A minibinder for phosphoribosylaminoimidazole synthetase

A tryptophan touched by three binder side chains marked this site on phosphoribosylaminoimidazole synthetase from Bacillota. Nothing was assayed: the structures and all effects on binding were predicted by a model.

Target sequence: MKARCIANTGKDISEKALNIGYSTETVFELEIGRVYTVYGVCLWRDSLHYLIKGEEHNYPSWYPSELFDVSDRLLPVEWYYDYFKAFDITAIWGYKELVEDDSHFDGLMERDNKALEVFLKRKQEIDGYI

Starting binder, 71 residues: RRRREHRTFGAAYIRDDNGELHYAYLYTDANGDVRWRVRDDDDDDEDSYKYYYKKDDDGKHVRVDESEVNQ

Structure prediction before any mutation:
Amino acid sequence: MKARCIANTGKDISEKALNIGYSTETVFELEIGRVYTVYGVCLWRDSLHYLIKGEEHNYPSWYPSELFDVSDRLLPVEWYYDYFKAFDITAIWGYKELVEDDSHFDGLMERDNKALEVFLKRKQEIDGYI
Amino acid sequence: RRRREHRTFGAAYIRDDNGELHYAYLYTDANGDVRWRVRDDDDDDEDSYKYYYKKDDDGKHVRVDESEVNQ
Repeated sequence: MKARCIANTGKDISEKALNIGYSTETVFELEIGRVYTVYGVCLWRDSLHYLIKGEEHNYPSWYPSELFDVSDRLLPVEWYYDYFKAFDITAIWGYKELVEDDSHFDGLMERDNKALEVFLKRKQEIDGYI
Repeated sequence: RRRREHRTFGAAYIRDDNGELHYAYLYTDANGDVRWRVRDDDDDDEDSYKYYYKKDDDGKHVRVDESEVNQ
């Protein structure tokens, strides 16, 4: 799955997404016009988000899907899916550890080195599906 | 697993009330409110955050004392 960045500030996202916690002053580390590989998809507070490695850091982040136009809709074959009752994340798709390992998910968002190593291995696999 | 709680969700630059950009983490606090915090990158021994922010009526982020948030 690949997505083209069409916006990189909170000025271009819906009022629903702004009401979650983003603002019109939020600046995302993305380059407009660049195509990014999507390493995961989730529903967070009823808003669709993509796990993407941005321009400035070696760590991926979750970005509102509204910043992108999907250019390749094919999902990786080995992705997992899960559903969670009554939580901030209600659905998630992605590589095994992202979906099934809470400590990997949390460690990745907190920039843990072990979580980054797992992500980079899965990133290399996903990038190699070409 | 009736609950799957993820405290930190993502990161972006936020603009404060002085117009300055800060790389901050989007998280859900213990009350379920979504807020932004800046990580203390100099602290290798534990996860720590040095600044906490709330959104004002203009959509700008204002730094708040740690005692004013329920981390």

The tryptophan, target W44, met binder F9, L26 and V34. Elsewhere, the binder's first strand paired with the backbone of target V27, and its arginines faced the acidic target residues E25, D102 and E110. Each design below changed the binder and was compared with the best design so far.

1. The first design combined F9L and W36M. F9 had rested against target C42, W44, H49 and W62, while W36 met target Y22 and hydrogen-bonded to the G21 backbone. The binder bearing both was predicted to stick far worse than the start. It could not be placed reliably on the target; removing two aromatic rings may have cost too much buried surface.

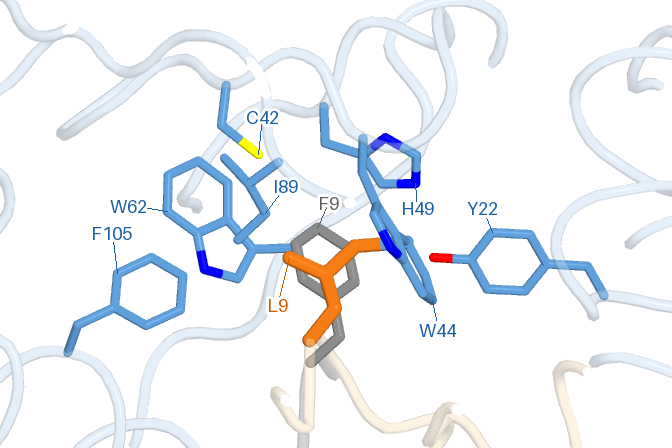
F9L beside target C42, W44, H49 and W62, with the old side chain gray, the new one orange and target residues blue. Dashes in these pictures mark polar contacts in a single prediction; the text counts only contacts that most of the models share.

2. F9L was next paired with T8I, replacing a threonine that touched target M109 and hydrogen-bonded to E110. These changes decreased the predicted affinity. I8 touched E110 without bonding to it, and L9 fell short of target C42, so either loss could have contributed.

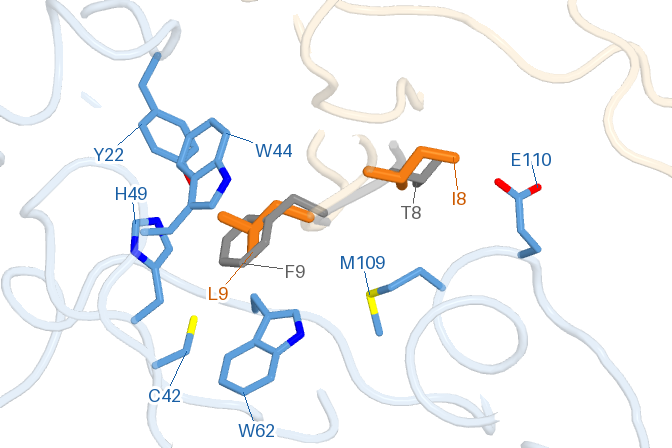
F9L and T8I with target C42, W44, M109 and E110.

3. R3F, A12L and G32D came together. R3 had grazed target F87, A12 lay against target F28, and the G32 backbone bonded to target R45. This variant, the model said, bound far worse. No dependable arrangement emerged, though larger side chains at the two small strand positions may have caused crowding.

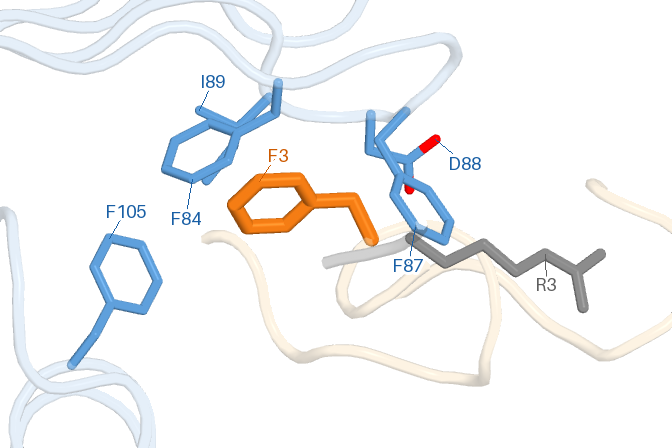
R3F, laid onto the earlier pose, near target F84, F87 and D88.

4. F9I, R15S and R37Y replaced the ring beside target W44 and two arginines, salt-bridged to target E25 and E110 respectively. The calculation suggested poorer binding. I9 reached target F105 but left C42 and H49, S15 scarcely met E25, and Y37 offered E110 only a hydrogen bond. Losing two charge pairs plausibly outweighed the new ones made by binder R7.

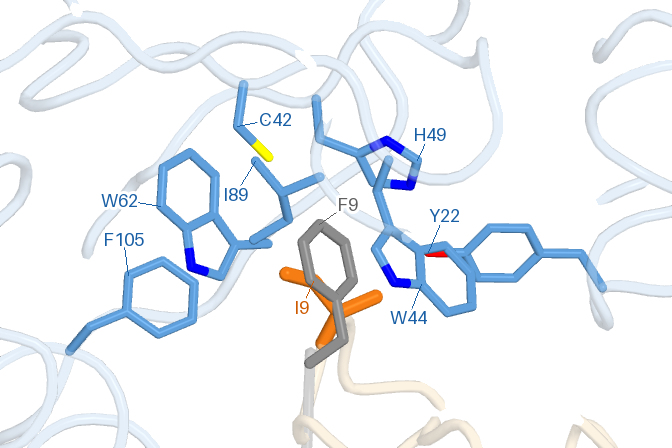
F9I among target W44, W62 and F105.

5. R3Y, F9M and H61I altered the same ring and two light contacts, R3 with target F87 and H61 with target S23. The set was predicted to enhance affinity and was carried forward. M9 nestled among target W44, W62, I89 and F105 and made a backbone hydrogen bond with W62, while Y3 and I61 sat more firmly against F87 and S23. Flexible, unbranched methionine may have let the backbones approach, but the three changes shared the credit.

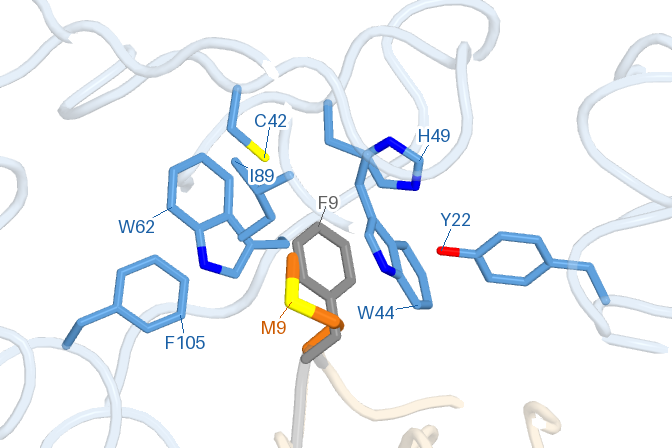
F9M among target W44, W62, I89 and F105.

6. M9W replaced that methionine, and R7F replaced an arginine that lay on target F105 and paired with D106. The resulting binder was expected to stick worse than the best design so far. W9 kept the backbone bond but exchanged target F105 for C42, and F7 touched D106 without a charge to offer. Binder R39 and Y49 also lost bonds to target E110, suggesting a wider disturbance.

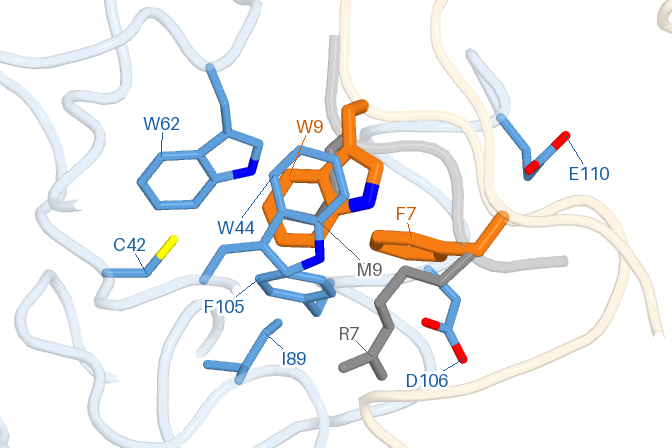
M9W and R7F with target W44, W62, F105 and D106.

7. A12G and W36Y changed the residues resting on target F28 and Y22 respectively. They greatly decreased the computed affinity. Both nonpolar contacts disappeared, although Y36 hydrogen-bonded to the target backbone at G21 and S23. An extra polar bond apparently could not replace the packing, and glycine may also have loosened the strand.

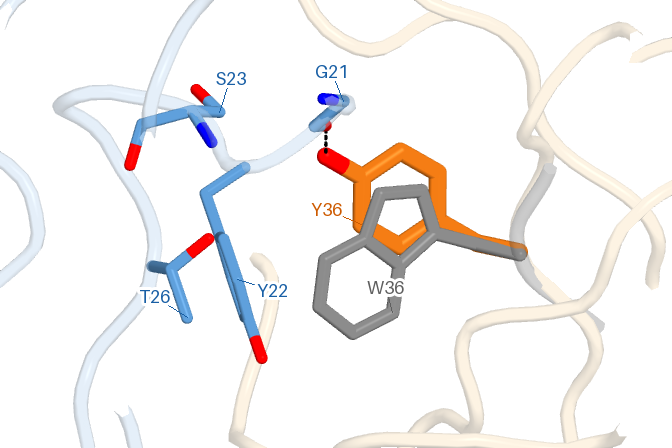
W36Y beside target G21, Y22 and S23.

8. R1Q and A11S altered two marginal contacts, R1 with target D102 and A11 with target S61 and Y63. Here the prediction was better binding, and both changes were kept. The S11 hydroxyl bonded to target R111, while Q1 remained peripheral. That bond was a plausible contributor, as were new contacts from binder Y23 to target Y59 and binder W36 to target T26.

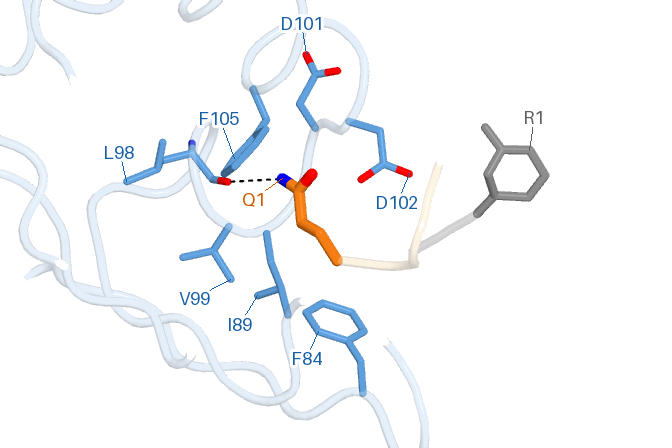
R1Q near target F84 and D102, with the old binder laid onto the new pose.

9. R7E, A12S and Y13W followed. R7 had paired with target D106, A12 touched target F28, and Y13 lay on target E29 while its backbone bonded to V27. Modelling suggested much poorer binding. With no trustworthy complex to inspect, charge repulsion at position 7 and a poorer fit along the strand remained conjectures.

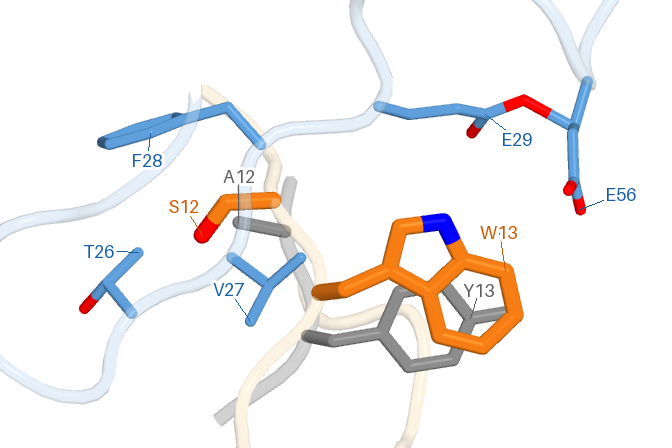
Y13W and A12S beside target V27, F28 and E29.

10. Q1R and Y3R restored two starting arginines, alongside T8I. Q1 had brushed target F84 and D102, Y3 leaned on target F87, and T8 bonded to target E110. The model classed the set as affinity-reducing. Both arginines only skimmed F87, I8 kept just its contact with target M109, and binder R37 and R39 lost their salt bridges to E110. As in design 2, the missing threonine hydroxyl may have mattered.

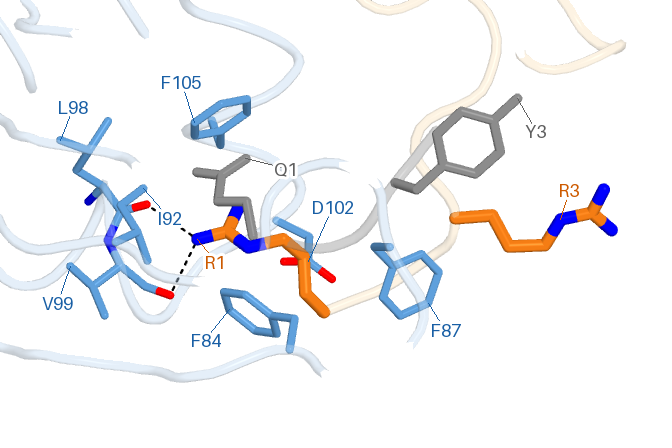
Q1R and Y3R near target F84, F87 and D102, with the old binder laid onto the new pose.

11. T8Y, M9F and Y13N replaced the partners of target E110, the W44 pocket and E29 respectively. The binder bearing them was predicted to stick far worse. Y8 lost the hydrogen bond to E110 and F9 lost the backbone bond to target W62, while binder R4 and R7 lost salt bridges to target D106. A new bond from N13 to E29 seemingly could not compensate.

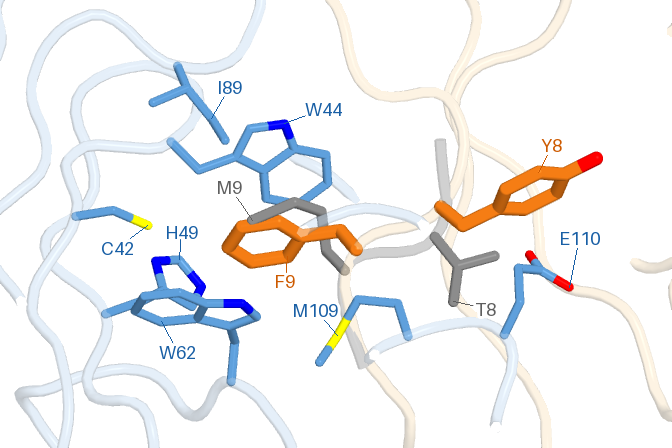
M9F and T8Y with target W44, W62 and E110.

12. Y49N and K55W changed two hydrogen-bonding residues: Y49 had reached target E110, and K55 the target backbone at L18 and Y22. The pair sharply decreased the predicted affinity, leaving no reliable placement. Asparagine may have been too short, and tryptophan was probably a poor substitute for a slender lysine able to serve two carbonyls.

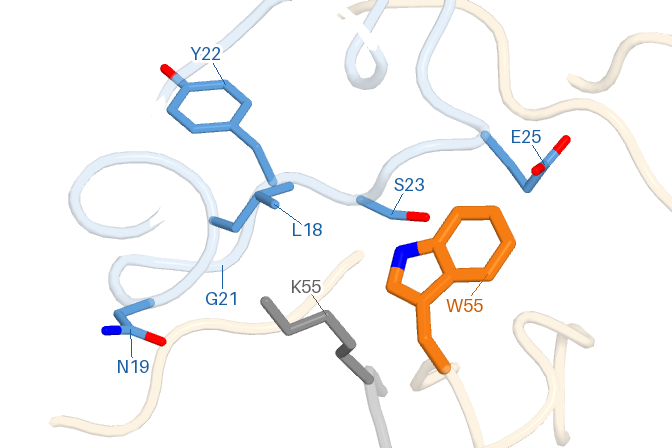
K55W beside target L18, Y22 and S23.

13. R7D and R39E reversed charges that had paired with target D106 and E110, while L26I altered a contact with target Y22 and W44. This variant was predicted to bind about the same and was not adopted. I26 kept both neighbours, D7 only brushed E110, and E39 found a salt bridge with target R111. That pairing and new hydrogen bonds from binder Y23, Y25 and Y49 may have offset the losses.

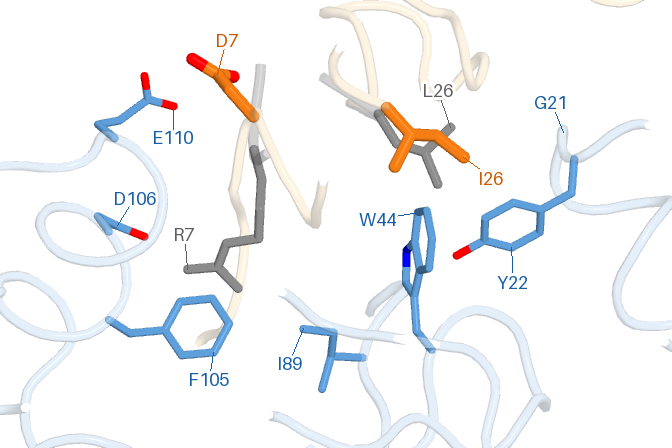
R7D and L26I with target Y22, W44, D106 and E110.

14. L21W and D65K changed two positions that by then had no persistent contact with the target. The calculation suggested better binding, and both were carried forward. W21 lay against target V27, whereas K65 remained uninvolved, and binder Q1 gained contacts with target F87 and D88. The larger ring probably added nonpolar contact, though an effect of the charge reversal could not be excluded.

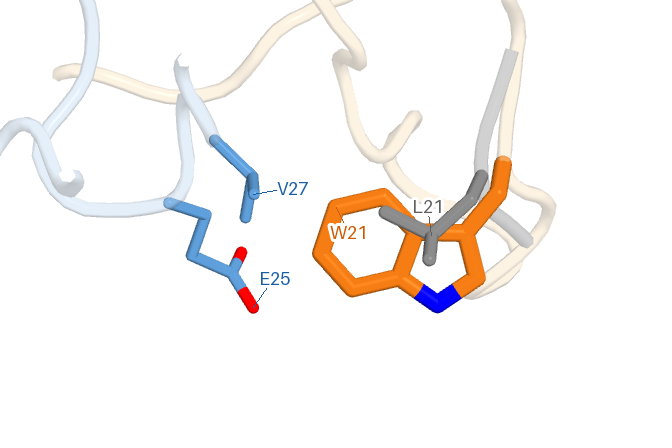
L21W beside target E25 and V27.

15. R7Y and R15K replaced two arginines, the first now bridging target D102 and D106, the second paired with target E25. The combination was predicted to be strongly affinity-reducing. K15 kept its salt bridge, but Y7 moved to target W44, F87 and D88, and binder Q1 lost its hold on the last two. The tyrosine may have displaced the binder's N-terminus.

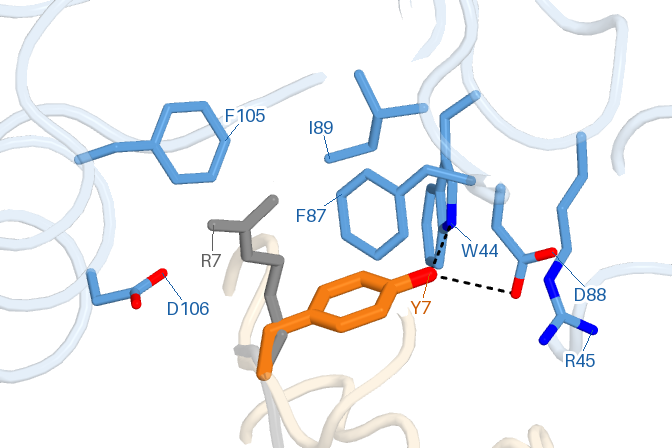
R7Y with target W44, F87, D88 and D106.

16. R2Q and Y3G altered that terminus, where R2 had made backbone hydrogen bonds with target A86 and D88, and Y3 now rested on D88. This binder was expected to stick worse than the best design so far. Q2 still touched target F87, but the backbone bonds vanished and G3 made no lasting contact. Glycine's flexibility may have unsettled the segment.

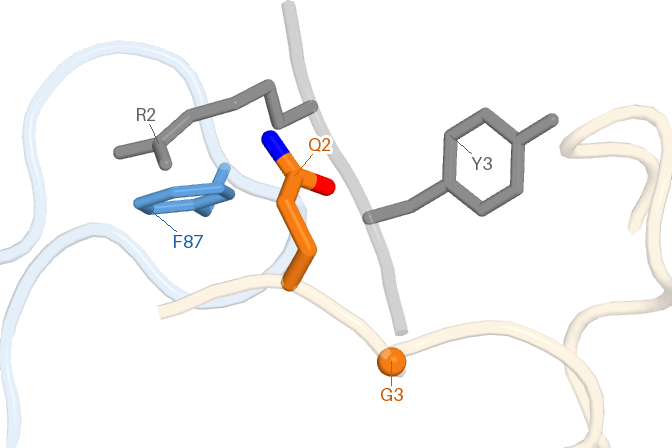
R2Q and Y3G beside target F87, with the old binder laid onto the new pose.

17. Q1G, R15L and Y27H came next. Q1 had bonded to the backbone of target F87, R15 paired with target E25, and Y27 had no regular partner. The changes greatly decreased the modelled affinity. G1 left F87, L15 touched E25 without a salt bridge, and H27 stayed uninvolved. Binder R2 and M9 also lost their backbone bonds to the target, suggesting that the disruption had spread.

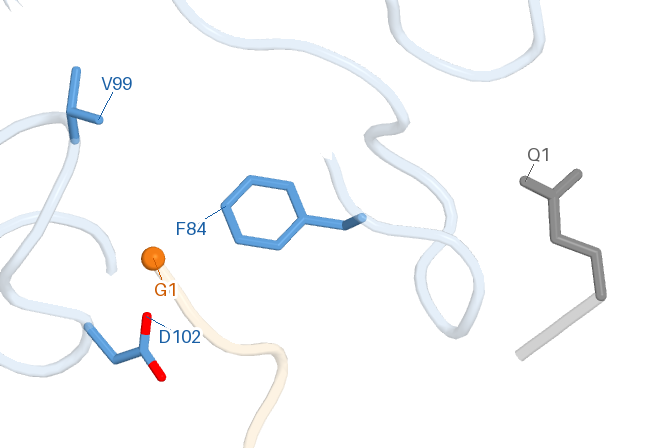
Q1G near target F84, V99 and D102, with the old binder laid onto the new pose.

18. Q1G, again replacing the contact with target F87 and D88, was paired with E5Y at a position lacking a steady partner. Here the prediction was worse binding. G1 only grazed target F84, Y5 found no partner, and binder R2 again lost its backbone bonds. This recurrence suggested that glutamine helped hold its neighbour in place.

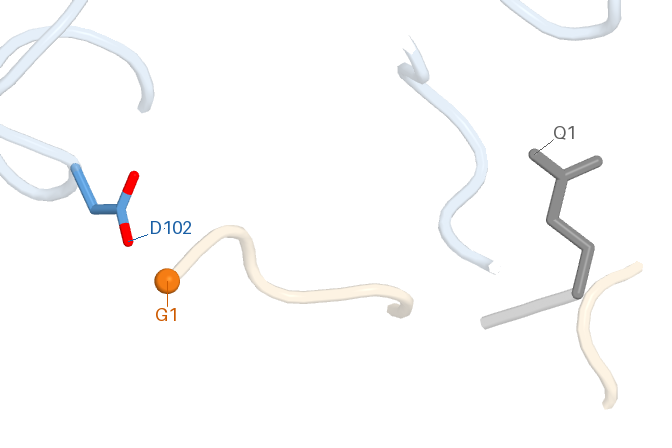
Q1G near target D102, with the old binder laid onto the new pose.

The best overall was design 14, which carried R1Q, R3Y, F9M, A11S, L21W, H61I and D65K. It had a confidently modelled interface and was predicted to bind far better than the start.

Final sequence: QRYREHRTMGSAYIRDDNGEWHYAYLYTDANGDVRWRVRDDDDDDEDSYKYYYKKDDDGKIVRVKESEVNQ

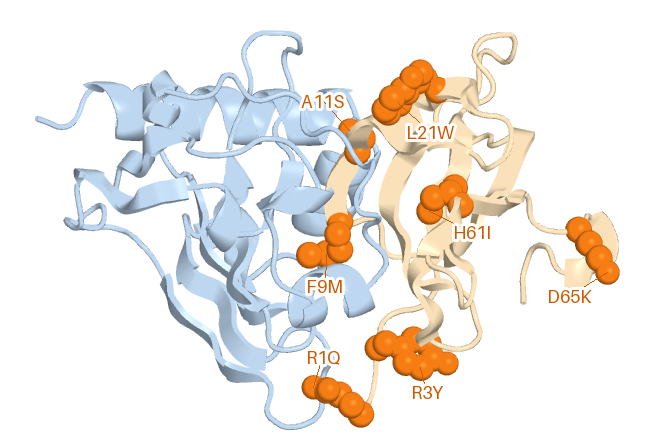
The final complex, with the target pale blue, the binder pale orange and side chains differing from the start as orange spheres.

The predictions favored a nonpolar center secured by backbone pairing. Methionine at binder position 9 fitted among target W44, W62, I89 and F105, with aliphatic residues at 26 and 34 covering W44. Tryptophans at 21 and 36 met target V27 and Y22, and isoleucine at 61 met target S23. Backbone bonds joined binder positions 2, 9 and 13 to the target, with Q1 and Y3 apparently steadying the terminus.

Around that center, the predictions favored hydroxyls at binder positions 8 and 49 for target E110 and at 11 for target R111, lysine at 55 for backbone carbonyls, and arginines at 7, 15, 37 and 39 for the target's acids. Charge reversals at 7 and 39 were tolerated in one design, where E39 found another partner. Since changes always came in groups, the cautions were provisional: the predictions disfavored branched or aromatic replacements at 9, aromatics at 7, replacing A12 or W36, and glycine near the N-terminus.